Student: The target is archaemetzincin, from Archaea: MIPDGEAGRALKPALSIFPGMRLALFHDRRSMADVACLKAALEDCYGTFGLRVEERGYLYVPFQGQKLNAAMLLKHLDRTVEREKVLWLLSSELFYPGIGAVFGCCTDRVALLDSRLDPEVLAKEARHEVGHLLGLGHCQKTCVMSLSQTEERAREKPSRLCDSCAARLRSEISL

The starting nanobody, numbered sequentially like the target, is: QVQLVESGGGLVQPGRSLRLSCAASGYIVSSGYSAWYRQAPGKQRELVASIYKSGSTDYADSVKGRFTISRDNGKNTVYLQMNSLKPEDTAVYYCNVGSHGYWGQGTQVTVSS

Predicted structure:
């Protein structure tokens, strides 16, 4: 059905969206206001790599308290939303056992982010966590992938990938 | 459940070599990003070496040319070969797989004359 002449560069153009480049964006009860802004910030940063962010709405948080265990939340998220890459916005302080307080954390498929961060910082940290989901590690250059352990350091770092990380991302997503 | 077992640390003289191993179970190391980090007393944890899903590698400037990260997919293990060790390499070394999701308990490397 698809003419080879126009689709010769791709057998099916819809397959140019690699499954790892779709991101399901969930939020808790109190983080909803940030969702559209973060979707825009993520697609502005990663859209040229084919990222599409799908707003998926509310995901119930089965834990109580102002400080939530990130390891348990990641495990819960991994079990609750299968096969998709996921970012879950949580209006709670996150801690990881053995590491301490974190703004966010992730595996190679699911990520958490503390949505109480100042909006500028929140957008940067969302880009940071999604960079990990897409296969990037930390960067030691001036880059959104730089490790930031304080809100002040996160505010000071760039909001975008450095050239090296962008090139790395292109190489890793073509696998 | 993911488990990481680091080994290979120790006390060595400057100029010598060590090989760190990070044996993983419950996570396939070839399916994603793996790295070695280190943390000296009173300092921030720093990235030492990375190996990507593709097999491509990156290194901190301070270790480039001396350290090599690799993996053996059959043994599901990530390695750090550390040659020409210097006193400033003294730190606890941590294996990380699955980005920030899984960490080892660390192995001490001490380089002292």
């Amino acid at each position: 059905m698809i003419p080879d002449g126009e689709a010769g560069r791709a057998l099916k153009p819809a397959l140019s969206i690699f499954p790892g480049m779709r991101l399901a964006l969930f939020h808790d009860r109190r983080s909803m206001a940030d969702v559209a802004c973060l979707k825009a910030a993520l697609e502005d940063c990663y859209g040229t790599f084919g990222l599409r962010v799908e707003e998926r709405g509310y995901l119930y948080v089965p834990f109580q308290g102002q400080k939530l265990n990130a390891a348990m939340l990641l495990k819960h998220l991994d079990r609750t939303v299968e096969r998709e890459k996921v970012l879950w916005l949580l209006s709670s302080e996150l801690f990881y056992p053995g590491i301490g307080a974190v703004f966010g954390c992730c595996t190679d498929r699911v990520a958490l982010l503390d949505s109480r961060l100042d909006p500028e910082v929140l957008a940067k940290e969302a880009r940071h966590e999604v960079g990990h989901l897409l296969g990037l590690g930390h960067c030691q250059k001036t880059c959104v992938m730089s490790l930031s352990q304080t809100e002040e350091r996160a505010r000071e770092k760039p909001s975008r990938l450095c050239d090296s990380c962008a090139a790395r991302l292109r190489s890793e997503i073509s696998l | 459940q993911v488990q990481l077992v680091e080994s290979g640390g120790g006390l060595v003289q400057p100029g010598r070599s060590l090989r760190l191993s990070c044996a993983a179970s419950g996570y396939i190391v070839s399916s994603g990003y793996s790295a070695w980090y280190r943390q000296a007393p009173g300092k921030q944890r720093e990235l030492v070496a990375s190996i990507y899903k593709s097999g491509s590698t990156d290194y901190a400037d301070s270790v480039k040319g001396r350290f090599t990260i690799s993996r053996d997919n059959g043994k599901n293990t990530v390695y750090l070969q550390m040659n020409s060790l210097k006193p400033e390499d003294t730190a606890v070394y941590y294996c990380n797989v699955g980005s920030h999701g899984y960490w080892g308990q660390g192995t001490q490397v001490t380089v002292s004359s």

Tutor: All structures and binding effects here are computed predictions, not measurements.

Student: The first variant combines Y52→F and S56→G in the binder's CDR2 with G101→A in CDR3. Y52 rests against target L136, R168 and E172, S56 hydrogen-bonds to R168, and G101's backbone bonds to target Y96 and C106. What happens?

Tutor: Predicted binding is improved, and this becomes the baseline. F52 keeps the same neighbours, G56 gives up its hydrogen bond, and A101 retains both backbone bonds while reaching target T107. That added packing may help, but the three mutations cannot be separated.

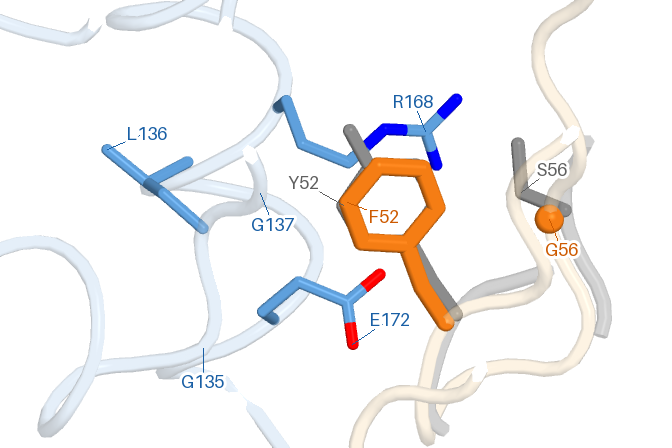
Y52→F and S56→G near target L136, R168 and E172, with old side chains gray, new ones orange and target residues blue. Only one of the repeated predictions is pictured each time, with dashes for its possible hydrogen bonds; the text follows the consensus of the predictions, so the two can differ.

Student: Next come the reversions F52→Y and G56→S, plus H100→N. F52 and G56 sit by target R168, while H100 contacts target C106, H132 and H138.

Tutor: The combination is predicted to be damaging. S56 regains its bond to R168, but N100 keeps only a backbone bond to C106. Losing the target histidines is a plausible cause, though not an isolated one.

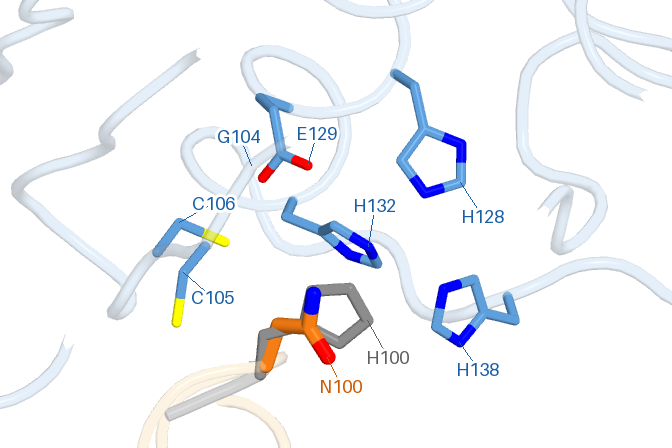
H100→N near target C106, H132 and H138.

Student: What about Y33→F in CDR1, where the tyrosine lies against target G137?

Tutor: Predicted binding is reduced. F33 still meets G137, so the contacts do not explain why removing the hydroxyl matters.

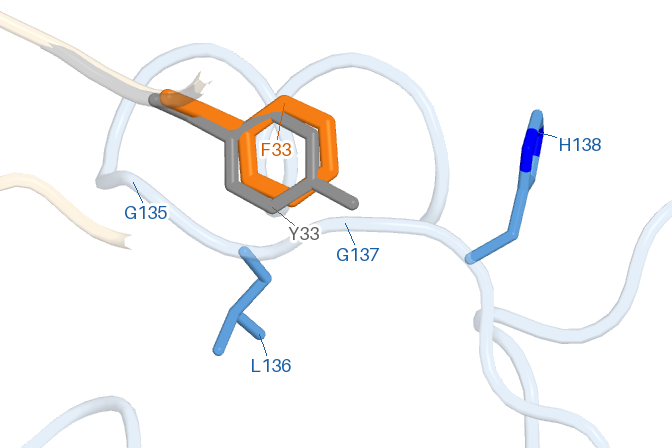
Y33→F beside target G137.

Student: In CDR3, S99 only grazes target C106, T107, D108 and H132. How does S99→Y fare?

Tutor: It is predicted to be advantageous and joins the baseline. Y99 nestles against C106, D108, H132 and L136, and hydrogen-bonds to the backbone of H132, G135 and L136. The ring probably fills space that serine leaves empty, with its hydroxyl suited to exposed backbone. Meanwhile, binder H100 shifts from the target histidines toward Y96.

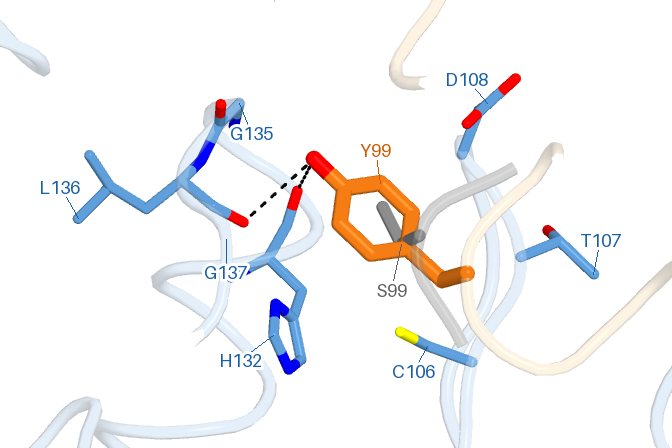
S99→Y among target C106, D108, H132 and L136.

Student: And F52→Y alone, where the ring touches target L136, R168 and E172?

Tutor: Predicted binding is essentially unchanged. Tyrosine meets the same three residues, suggesting the hydroxyl adds little. F52 stays.

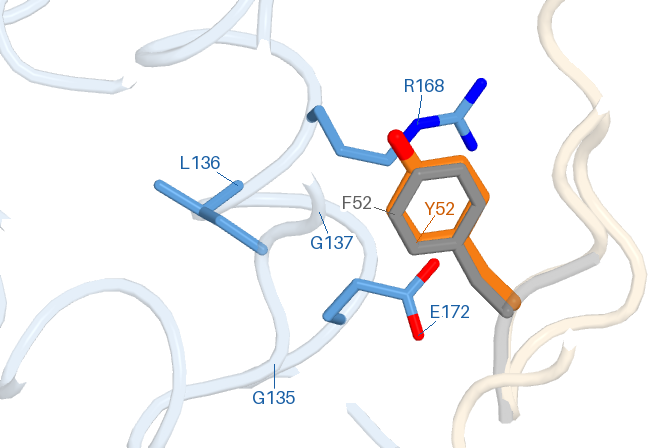
F52→Y beside target L136, R168 and E172.

Student: Y33→R puts a positive charge in place of the ring against target G137. What follows?

Tutor: This reduces predicted binding. Arginine still touches G137 but gains no salt bridge. Tyrosine outperforms both replacements, for reasons the contacts leave unclear.

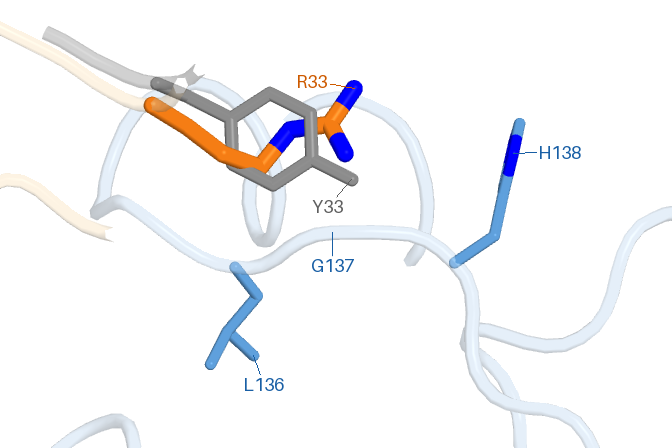
Y33→R beside target G137.

Student: Binder G56 makes only glancing contact with target R168. What does G56→Y do?

Tutor: It is predicted to be severely damaging. The ring does lean on R168, but binder T57 loses its backbone bond to that arginine, and binder K53 loses target E172 and L175. The bulk probably pushes CDR2 out of position.

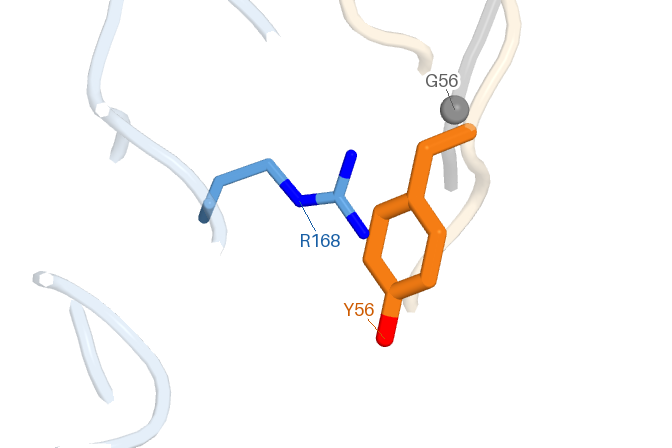
G56→Y beside target R168.

Student: Now consider G32→P, S54→T and Y99→N together. G32 brushes target D108, S54 hydrogen-bonds to target E172 through backbone and side chain, and Y99 spans target C106, D108, H132 and L136.

Tutor: Predicted binding is greatly reduced. P32 has no lasting contact, T54 loses the backbone bond, and N99 reaches only H132. The missing ring is a reasonable suspect, but any of the three could contribute.

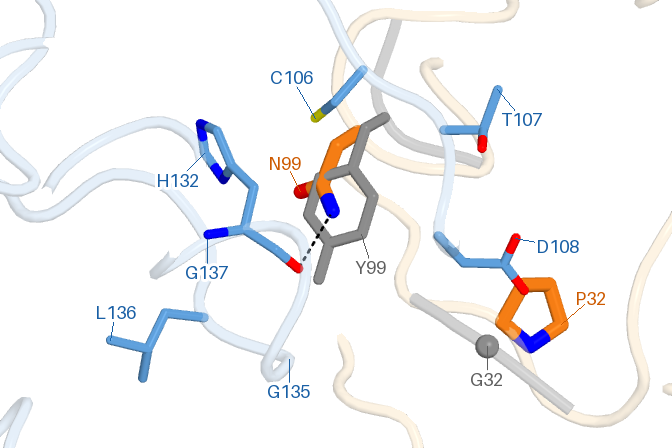
Y99→N and G32→P near target D108, H132 and L136.

Student: What about Y99→W, replacing the side chain that bonds to the target backbone at H132, G135 and L136?

Tutor: Predicted binding is sharply reduced. Tryptophan touches more residues, yet keeps only the bond to H132, and binder K53 again loses E172 and L175. The site seems to suit tyrosine's size and hydroxyl more than sheer bulk.

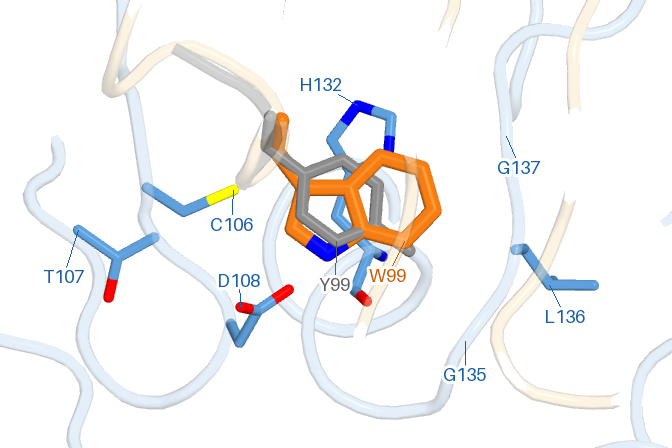
Y99→W near target H132, G135 and L136.

Student: S54→L replaces the serine that bonds twice to target E172. What is the result?

Tutor: It is predicted to be very damaging. L54 finds target G135 and R168 but loses both bonds to E172. Farther away, binder Y33, Y37 and Q44 lose target G137, H138 and Q149, respectively. A bulky nonpolar group here appears to shift the whole binder.

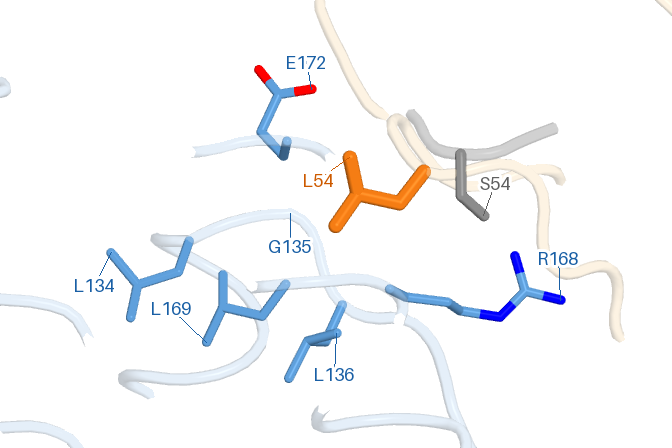
S54→L near target G135, R168 and E172, with the old binder laid onto the new pose.

Student: Binder H100 now lies against target Y96 and C105, with hydrogen bonds to Y96 and C106. How does H100→G do?

Tutor: Predicted binding is reduced. Glycine hardly reaches those residues, and neighbouring Y99 loses two hydrogen bonds. A side chain here probably helps seat CDR3.

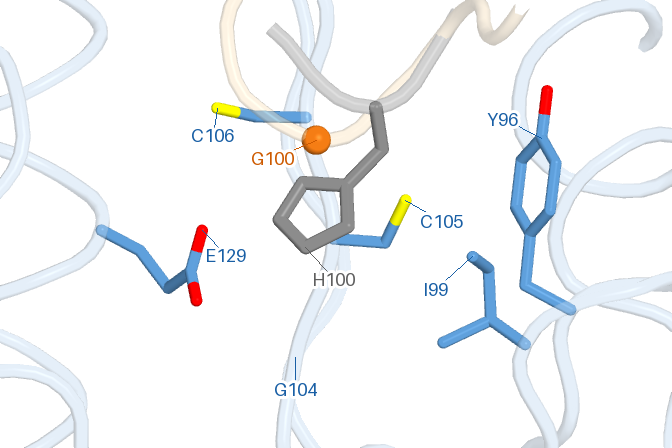
H100→G near target Y96, C105 and C106.

Student: And H100→M, at that same contact with target Y96, C105 and C106?

Tutor: The mutation is predicted to be damaging. Methionine touches only target H138 and makes none of histidine's hydrogen bonds, so length without polarity seems insufficient.

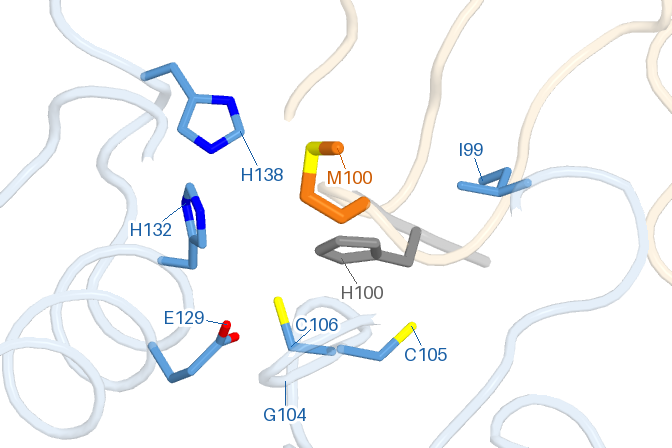
H100→M near target C106, H132 and H138.

Student: H100→E puts an acid at that spot beside target C105 and C106. What happens?

Tutor: Predicted binding is improved, and E100 enters the baseline. It contacts both cysteines and hydrogen-bonds to C106's backbone and to target H132 and H138. Its reach and carboxylate apparently outweigh both the nearby negative charge of target E129 and Y99's loss of two hydrogen bonds.

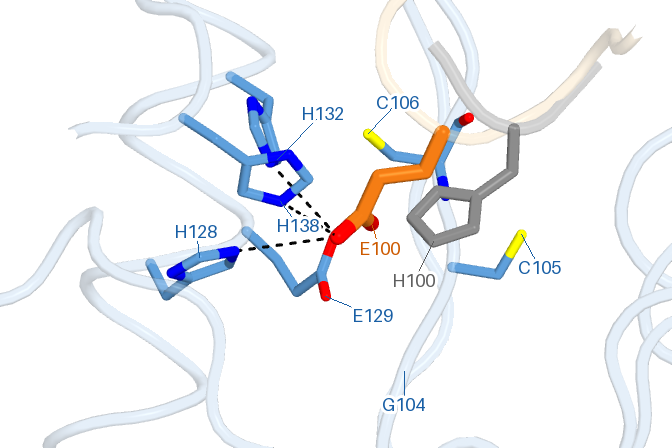
H100→E among target C106, E129, H132 and H138.

Student: In CDR1, Y27 leans on target D108 and hydrogen-bonds to it. What about Y27→L?

Tutor: Predicted binding is reduced. Leucine makes no persistent target contact, probably because it is shorter and offers the aspartate no hydrogen-bond donor.

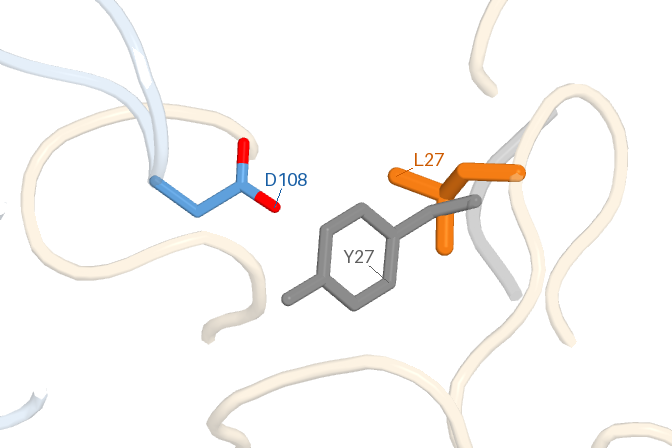
Y27→L near target D108.

Student: Another variant combines G32→D, Y33→F and E100→D. G32 skims target D108, Y33 meets target G137, and E100 bridges target C106, H132 and H138.

Tutor: Together they are predicted to be strongly damaging. D32 brings a like charge up to D108, which binder Y27 no longer contacts. The shorter D100 misses both histidines but stays near E129. F33 keeps G137, though that mutation was unfavorable alone. All three may contribute.

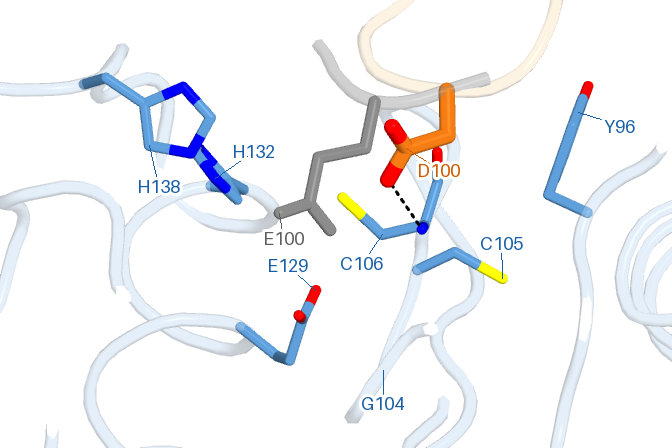
E100→D near target E129, H132 and H138.

Student: With E100 in place, what does F52→Y do at the contact with target L136, R168 and E172?

Tutor: It is predicted to be tolerated. Y52 adds contact with target G137, including a hydrogen bond to its backbone, without a clear benefit. The baseline keeps F52.

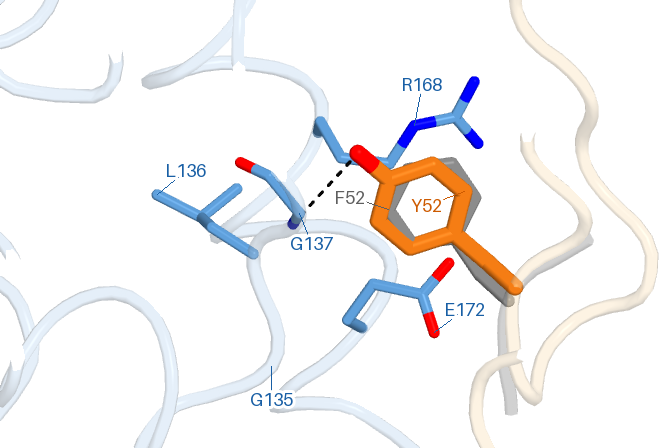
F52→Y near target L136, G137, R168 and E172.

Student: What about Y27→L, F52→P and Y99→W together? Y27 holds target D108, F52 covers L136, R168 and E172, and Y99 meets D108, H132, G135 and L136.

Tutor: Predicted binding is greatly reduced, and the binder's placement is too uncertain to describe contacts. Two of these mutations were unfavorable individually, so the proline's share is unknown.

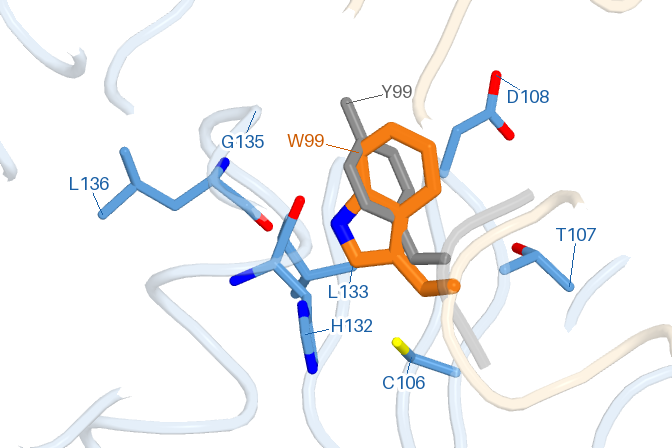
Y99→W near target D108, H132 and L136.

Student: And F52→L, replacing the ring against target L136, R168 and E172?

Tutor: Predicted binding is much reduced. Leucine retains only R168, and binder L47 loses its backbone bond to target Q140. Since phenylalanine and tyrosine perform alike, a broad aromatic face is probably what spans this patch.

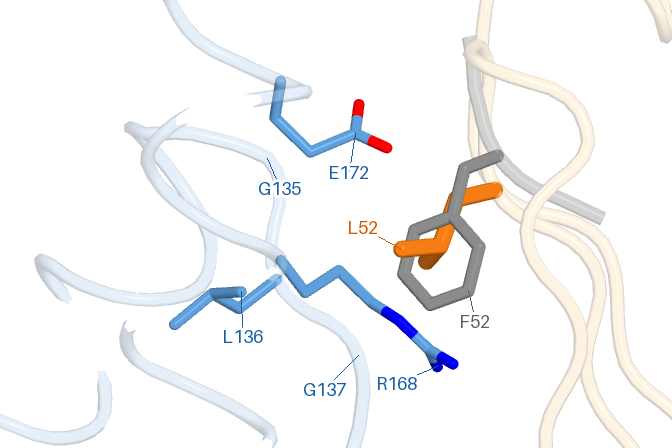
F52→L beside target L136, R168 and E172.

Student: Which design comes out best overall?

Tutor: The one carrying Y52→F, S56→G, S99→Y, H100→E and G101→A. Its predicted binding is greatly improved over the start, and its modelled interface is confident: QVQLVESGGGLVQPGRSLRLSCAASGYIVSSGYSAWYRQAPGKQRELVASIFKSGGTDYADSVKGRFTISRDNGKNTVYLQMNSLKPEDTAVYYCNVGYEAYWGQGTQVTVSS

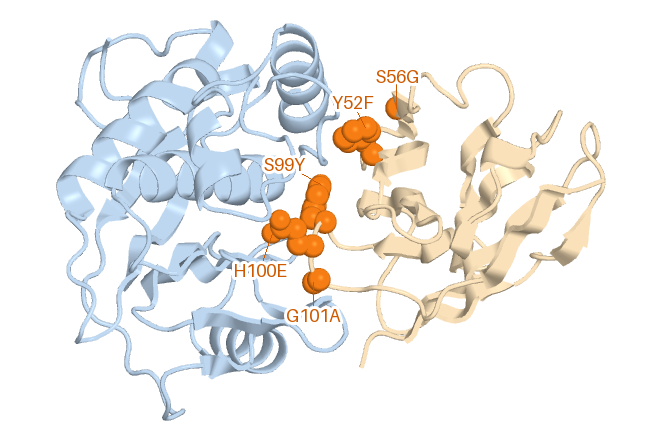
The final complex, with the target pale blue, the binder pale orange and side chains differing from the start as orange spheres.

Student: So what does this target want from a binder?

Tutor: In CDR3, the predictions favor tyrosine at 99, against target D108, H132, G135 and L136, and glutamate at 100, long and polar enough to bond with H132 and H138. A101 adds backbone bonds to target Y96 and C106, though its benefit is never isolated.

In CDR2, they favor phenylalanine or tyrosine at 52 across target L136, R168 and E172, serine at 54 for E172, and a small residue at 56. In CDR1, they favor tyrosines at 27 and 33, facing target D108 and G137. The model also retains binder D58's salt bridge to R168 and the framework contacts of Y37 and L47 with H138, none of them tested by mutation.

They disfavor bulk at 54 or 56, leucine at 27 or 52, tryptophan at 99, glycine or methionine at 100, and possibly an acid next to target D108. Extra contacts at one position tend not to pay when they cost hydrogen bonds across the rest of the interface.